# Substitutions in a minibinder against bacterial acyl carrier protein

The target is a bacterial acyl carrier protein: MNSREKIRHFVVDNFLFGEDSSLKWDTSFLDDGIVDSTGILELVAFLESEFGVRIADDELVPDNLDSINKVARFIDRKLGGEPLQLSPSLMIA

The starting binder is: PSREELKRRLEADIDRFIAAMERYLPPDASVRRIEKFVMQAYLDLNVKVRKLSDLPEGEPRSLLEELYAYLDRRVEEYKNR

Predicted structure:
């Protein structure tokens, strides 16, 4: 299973109890109430354990976490071996 | 459901959130990390109460204020444990 499928499976099983008819890859977790504040804690723990990554405090933002696609893109960046600084402006600072 | 029942249900959601912090955050988690998750709890309560916006005018705002006060108290207790 690829990252996106693993994340979808976790979300469906833990937050939707197998009922995924309204869940799309870009569905907002917050706006649709799919993953509440407790669920974000559980999701972060799952991601760190399942993918062997550490999610830094400044990475805990909706741009990384508010949909399956956002989470998968974020995880794929971390697994790609890039020690990401988030922008080319790292070369400036 | 009555306002008091809705309040009780949302307070239970807050209790679950605090328990999740106890379960998933290490005891030495930074204040910044705690605040990131607490901010999600504020946003989550806002969404949940706005979904109740079919209630009489004024009730959703006053209910939300009571829930924020409850969350603040529980977070302070959590930080002091």

Nothing here is measured: every structure and every effect on binding comes from a prediction.

## Along the binder's second helix

With K36G, the binder is predicted to hold the target far less firmly than its parent, the best design so far. The binder's Lys36 lies against the target's Asp57 and Leu60, whereas glycine makes no lasting contact. The binder's Arg33 also loses Leu60, and its Ala20 loses the target's Thr38. Removing the side chain probably uncovers Leu60 and loosens the helix.

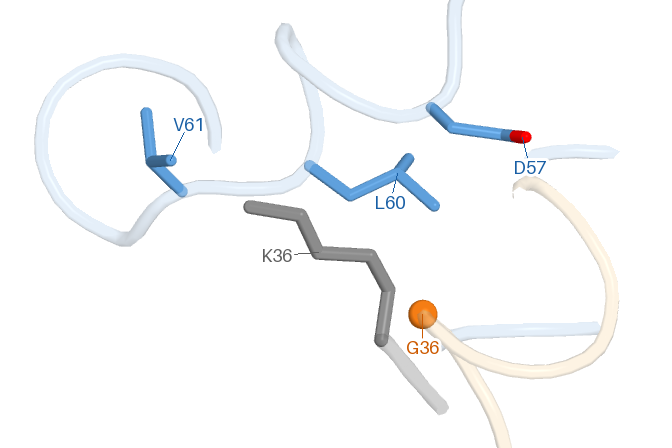
K36G beside the target's Asp57, Leu60 and Val61, with the old side chain in gray, the new one in orange and target residues in blue. Only one of the repeated predictions is pictured each time, with dashes for its possible hydrogen bonds; the text counts only contacts that most of the models share.

The V47I mutant is expected to bind about as tightly as the parent. Valine and isoleucine both rest against the target's Leu30, and the extra carbon finds no new partner. The parent keeps valine.

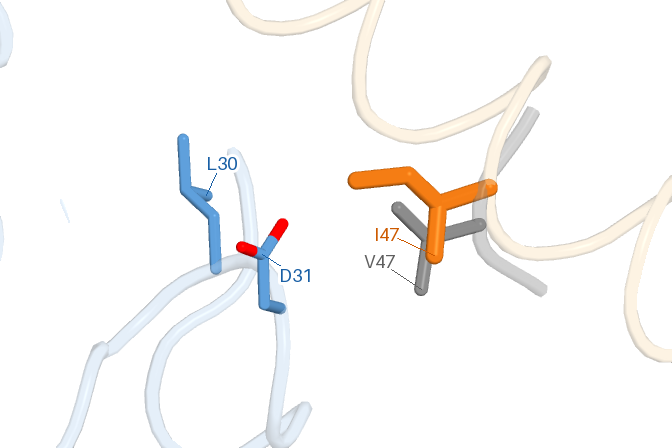
V47I with the target's Leu30 and Asp31.

Checked computationally, K48T looks like a large downgrade. The binder's Lys48 forms a salt bridge with the target's Asp36, and the threonine mutant cannot be placed reliably on the target. The lost bridge is one suspect, but threonine also branches close to the backbone and suits a helix poorly.

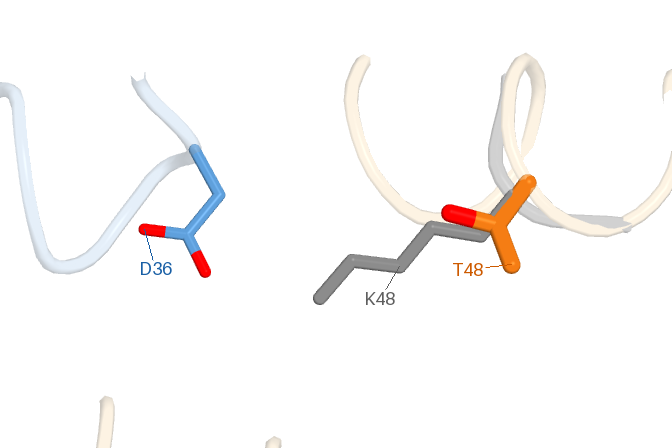
K48T laid onto the parent's pose, with the target's Asp36.

The Q40E mutant performs far worse than the parent in the prediction. The binder's Gln40 touches the target's Ser37, but with glutamate no trustworthy arrangement of the complex emerges. The two side chains are nearly the same shape, so the likely trouble is a negative charge brought against an already acidic target.

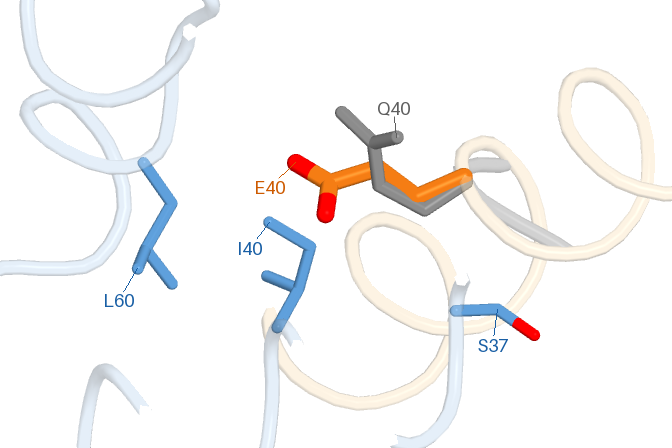
Q40E laid onto the parent's pose, with the target's Ser37, Ile40 and Leu60.

The predicted affinity of F37H trails the parent's by a wide margin. The binder's Phe37 sits in a hydrophobic patch formed by the target's Ile40, Leu41, Val44 and Leu60. With histidine, the binding mode becomes uncertain. Its smaller, polar ring presumably pays for being buried among side chains that offer no hydrogen bonds.

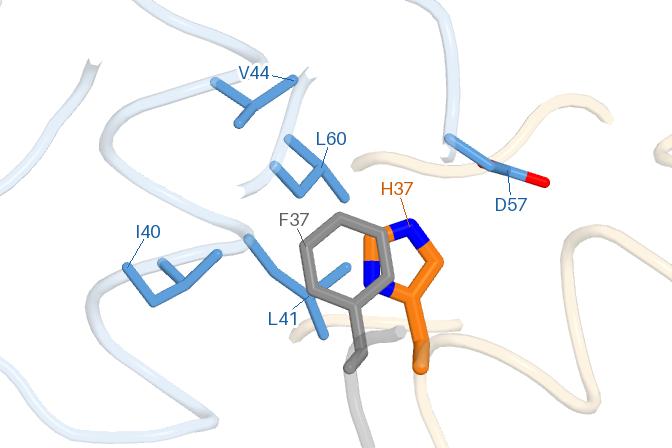
F37H among the target's Ile40, Leu41, Val44, Asp57 and Leu60.

K36R is probably a neutral change for binding. Arginine keeps lysine's contacts with the target's Asp57 and Leu60 and adds a hydrogen bond to the Asp57 backbone, to no evident benefit. The long stem that both residues share may matter more than the tip. The starting design remains the parent.

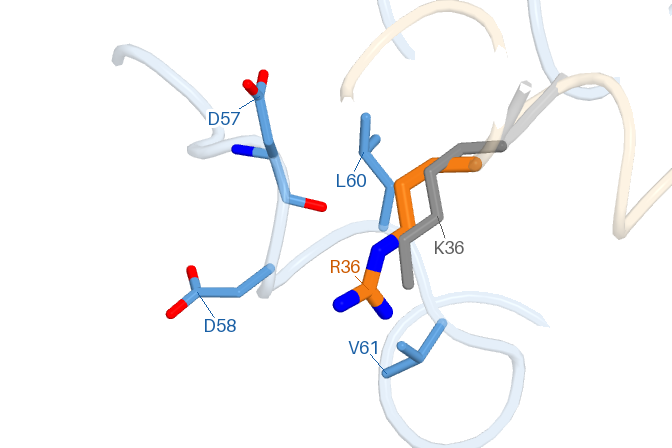
K36R with the target's Asp57, Asp58, Leu60 and Val61.

## The end of the first helix and the adjoining loop

With Y24F, the modelled binder grips the target much less firmly. At the end of the binder's first helix, Tyr24 lies against the target's Glu42 and Ala45, and phenylalanine does the same. Only a hydroxyl is removed, and the contacts do not explain so large a loss.

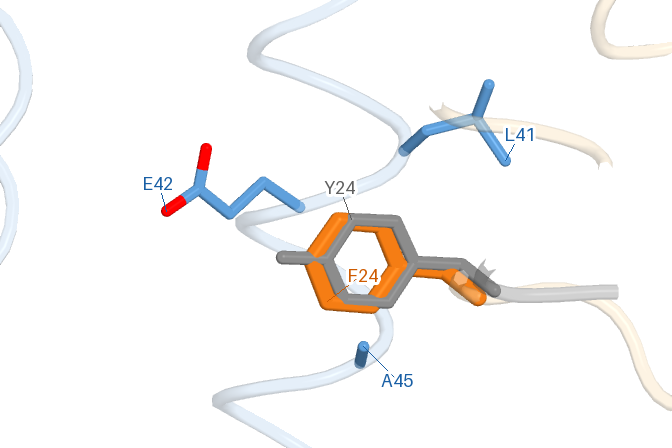
Y24F with the target's Leu41, Glu42 and Ala45.

L25E is expected to bind far less tightly than the parent. The binder's Leu25, in the loop after the first helix, leans on the target's Leu41. The glutamate mutant has no well-defined position on the target, plausibly because a carboxylate is a poor neighbour for that leucine.

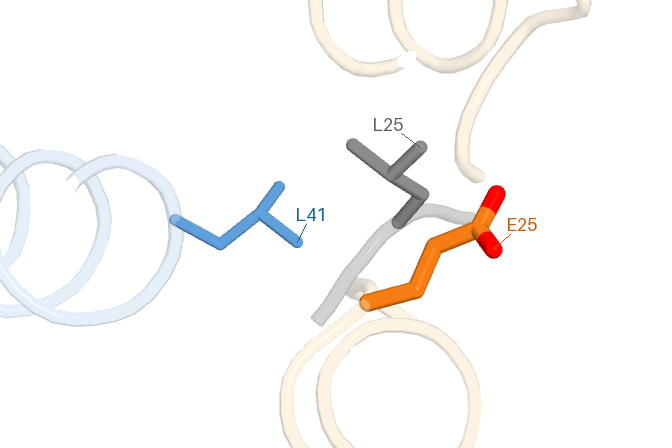
L25E with the target's Leu41.

The opposite charge, L25R, also looks like a severe downgrade in the calculation. The leucine contact with the target's Leu41 again gives way to an uncertain complex. Since both charges fare badly, the site appears to need hydrophobic cover, however attractive arginine might seem for an acidic target. Neither substitution is kept.

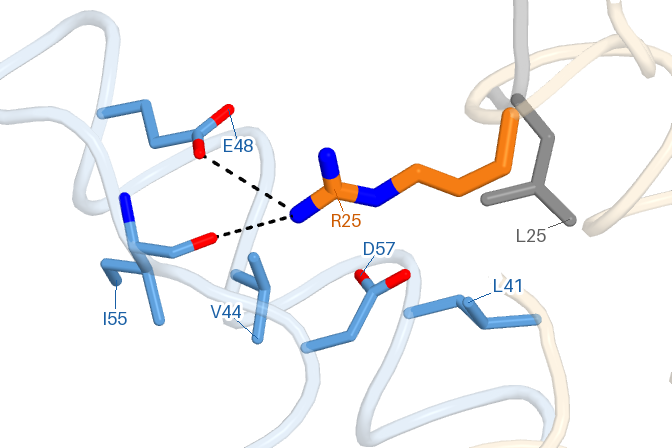
L25R with the target's Leu41, Val44, Glu48, Ile55 and Asp57.

## Facing the target's Leu60 and Leu41

The K36M mutant is predicted to outperform the parent. Methionine retains lysine's contact with the target's Leu60 and gives up the one with Asp57, while the binder's Arg32 gains a salt bridge to the target's Asp58. Taken with glycine and arginine, this suggests that position 36 needs a long side chain over Leu60 and can do without a charge, although the new bridge may contribute too. K36M becomes the parent.

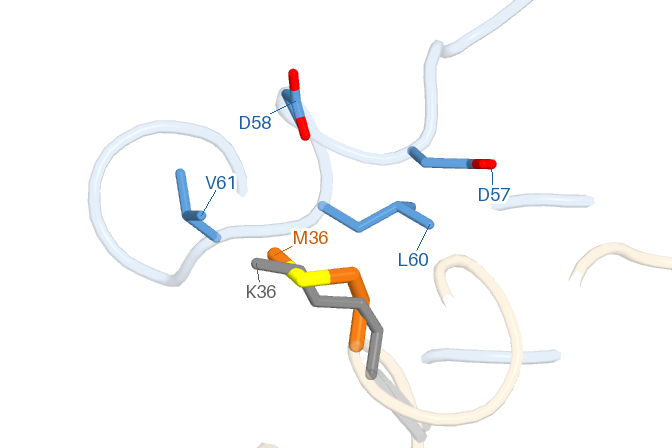
K36M with the target's Asp57, Asp58, Leu60 and Val61.

The computed affinity of M21Q falls far below that of this new parent. Met21, on the binder's first helix, contacts the target's Leu41, and the glutamine mutant cannot be positioned with any assurance. Glutamine has a similar length but a polar end, so Leu41 again seems to want nonpolar company.

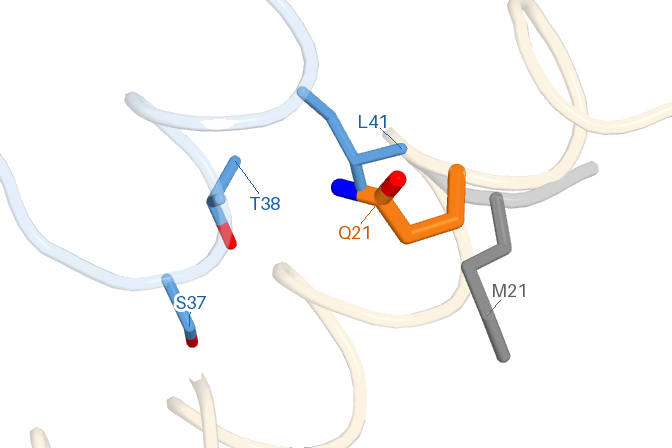
M21Q laid onto the parent's pose, with the target's Ser37, Thr38 and Leu41.

Q40W is probably a better binder. In the current parent, the binder's Gln40 touches only the target's Pro62. Tryptophan spreads across the target's Leu30, Ile40, Val61, Pro62, Leu65 and Asp66, and hydrogen-bonds to the backbone of its Leu60. The indole appears to fill a largely hydrophobic hollow that glutamine leaves open, while satisfying its own NH group. The binder's Asp44 loses a hydrogen bond to the target's Ser37, evidently an affordable price. Q40W is carried forward alongside K36M.

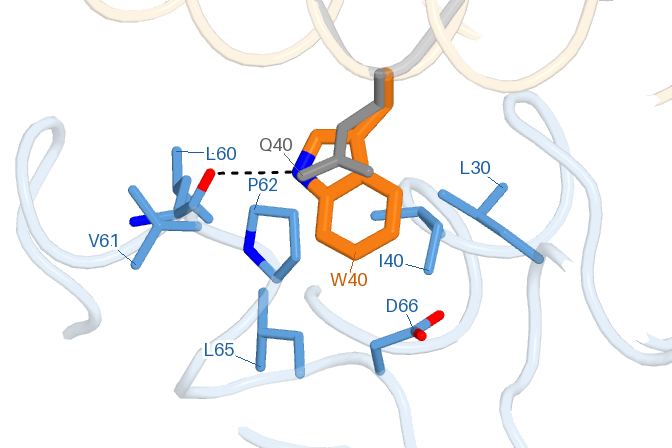
Q40W among the target's Leu30, Ile40, Leu60, Val61, Pro62, Leu65 and Asp66.

## Around the target's Asp36, Ser37 and Thr38

With F17P, the binder's predicted hold is far weaker. Phe17, on the binder's first helix, lies against the target's Ser37 and Leu41, and its backbone hydrogen-bonds to the target's Thr38. Proline keeps only the Ser37 contact, and the binder's Asp44 slips away from that serine. Beyond removing the aromatic ring, proline probably distorts the helix.

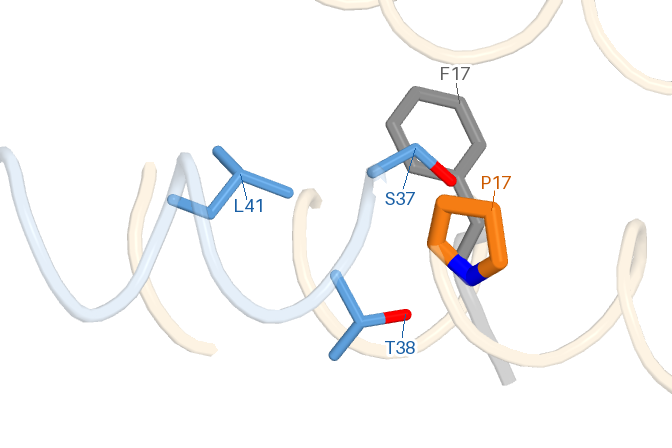
F17P with the target's Ser37, Thr38 and Leu41.

F17Q is expected to bind less tightly than the parent. Glutamine hydrogen-bonds to the target's Ser37 and Thr38, including the Thr38 backbone, but no longer touches Leu41. These polar contacts apparently do not repay the loss of hydrophobic packing.

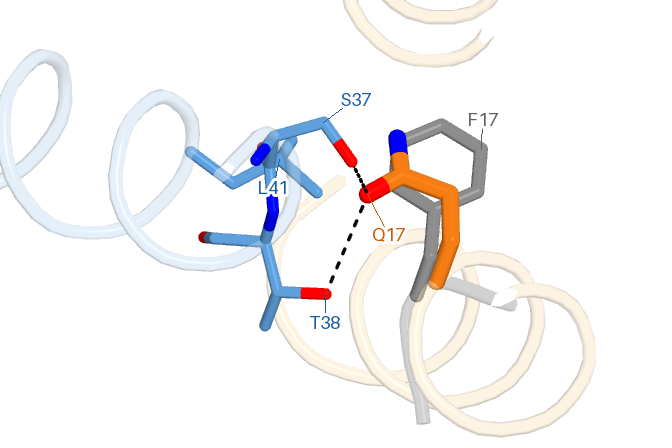
F17Q with the target's Ser37, Thr38 and Leu41.

In the model, D44T looks like a wash. Asp44, on the binder's second helix, touches the target's Ser37 and sits close to the like charge of its Asp36. Threonine removes that repulsion, still touches Asp36 and hydrogen-bonds to the Ser37 backbone, but the binder's Trp40 loses contact with the target's Asp66. The effects may cancel, or may all be small. The parent keeps aspartate.

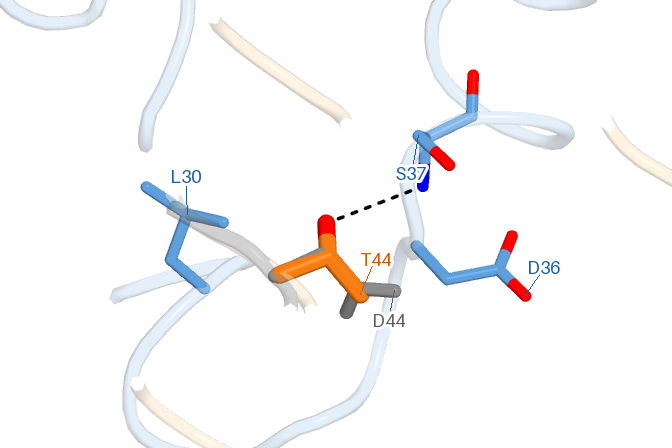
D44T with the target's Leu30, Asp36 and Ser37.

The F17D mutant does worse than the parent in the prediction. Aspartate hydrogen-bonds to the target's Ser37 and Thr38 and preserves the binder's backbone bond to Thr38, yet leaves Leu41 untouched. Every replacement tried at position 17 gives up that leucine, which makes it the likeliest common cause. Phenylalanine stays.

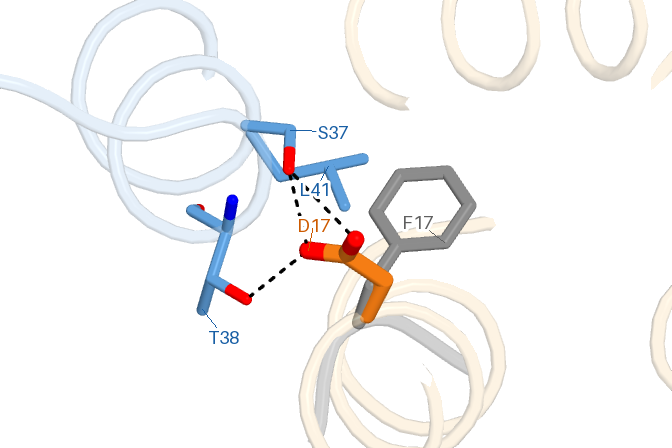
F17D with the target's Ser37, Thr38 and Leu41.

The predicted affinity of K48E roughly equals the parent's. Lysine's salt bridge to the target's Asp36 disappears, glutamate finds no stable partner, and the binder's Asp44 loses the target's Ser37. The bridge is therefore dispensable in this parent. K48T may have suffered from threonine's poor fit in a helix, or from an earlier parent that lacked Met36 and Trp40; these mutants cannot separate the two explanations. Lysine is retained.

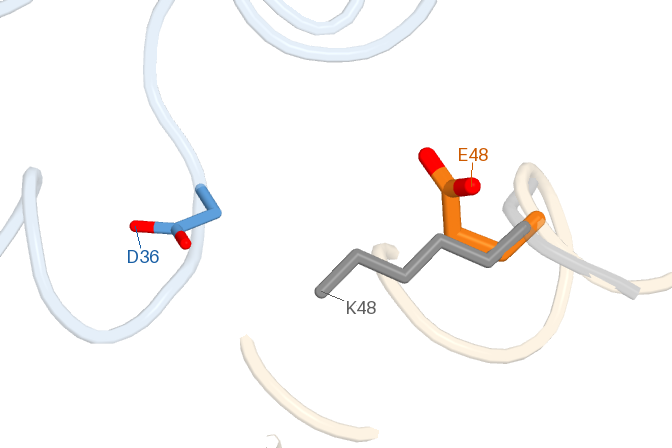
K48E with the target's Asp36.

## What the target wants from a binder

The best design carries K36M and Q40W. It is predicted to bind far better than the starting design, with a confidently modelled interface.

Its sequence is: PSREELKRRLEADIDRFIAAMERYLPPDASVRRIEMFVMWAYLDLNVKVRKLSDLPEGEPRSLLEELYAYLDRRVEEYKNR

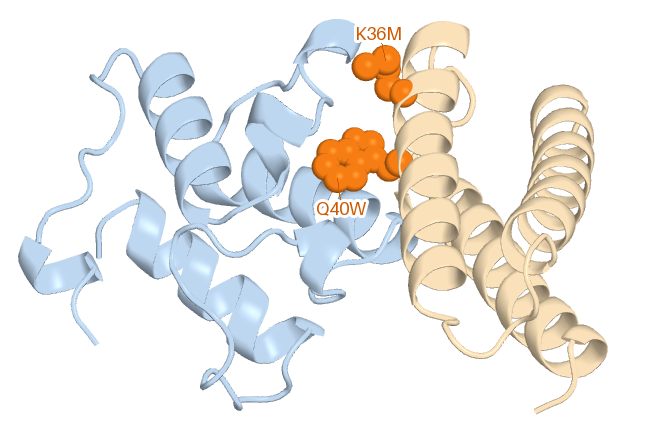
The final complex, with the target in pale blue, the binder in pale orange and the side chains that differ from the start as orange spheres.

The predictions favor broad hydrophobic coverage of this acidic protein. On the binder's second helix, that means phenylalanine at 37 against the target's Ile40, Leu41, Val44 and Leu60, tryptophan at 40 reaching toward its Pro62 and Leu65, and a long side chain at 36 over its Leu60, with methionine the best of those tried. The binder's Phe17, Met21 and Leu25 supply nonpolar cover for the target's Leu41. Tyrosine is preferred to phenylalanine at binder position 24, for reasons that remain unclear.

Charged contacts flank this core. The binder's Arg32 pairs with the target's Asp58, and its Arg33 with the target's Glu48 and Asp57, though neither arginine is substituted here. Binder positions 44, 47 and 48 accept threonine, isoleucine and glutamate, respectively, without predicted gain.

The predictions argue against polar or charged replacements at binder positions 17, 21, 25 and 37, even where they add hydrogen bonds. They also disfavor glutamate at 40 and residues that suit a helix poorly: proline at 17, glycine at 36 and, at least in the starting design, threonine at 48.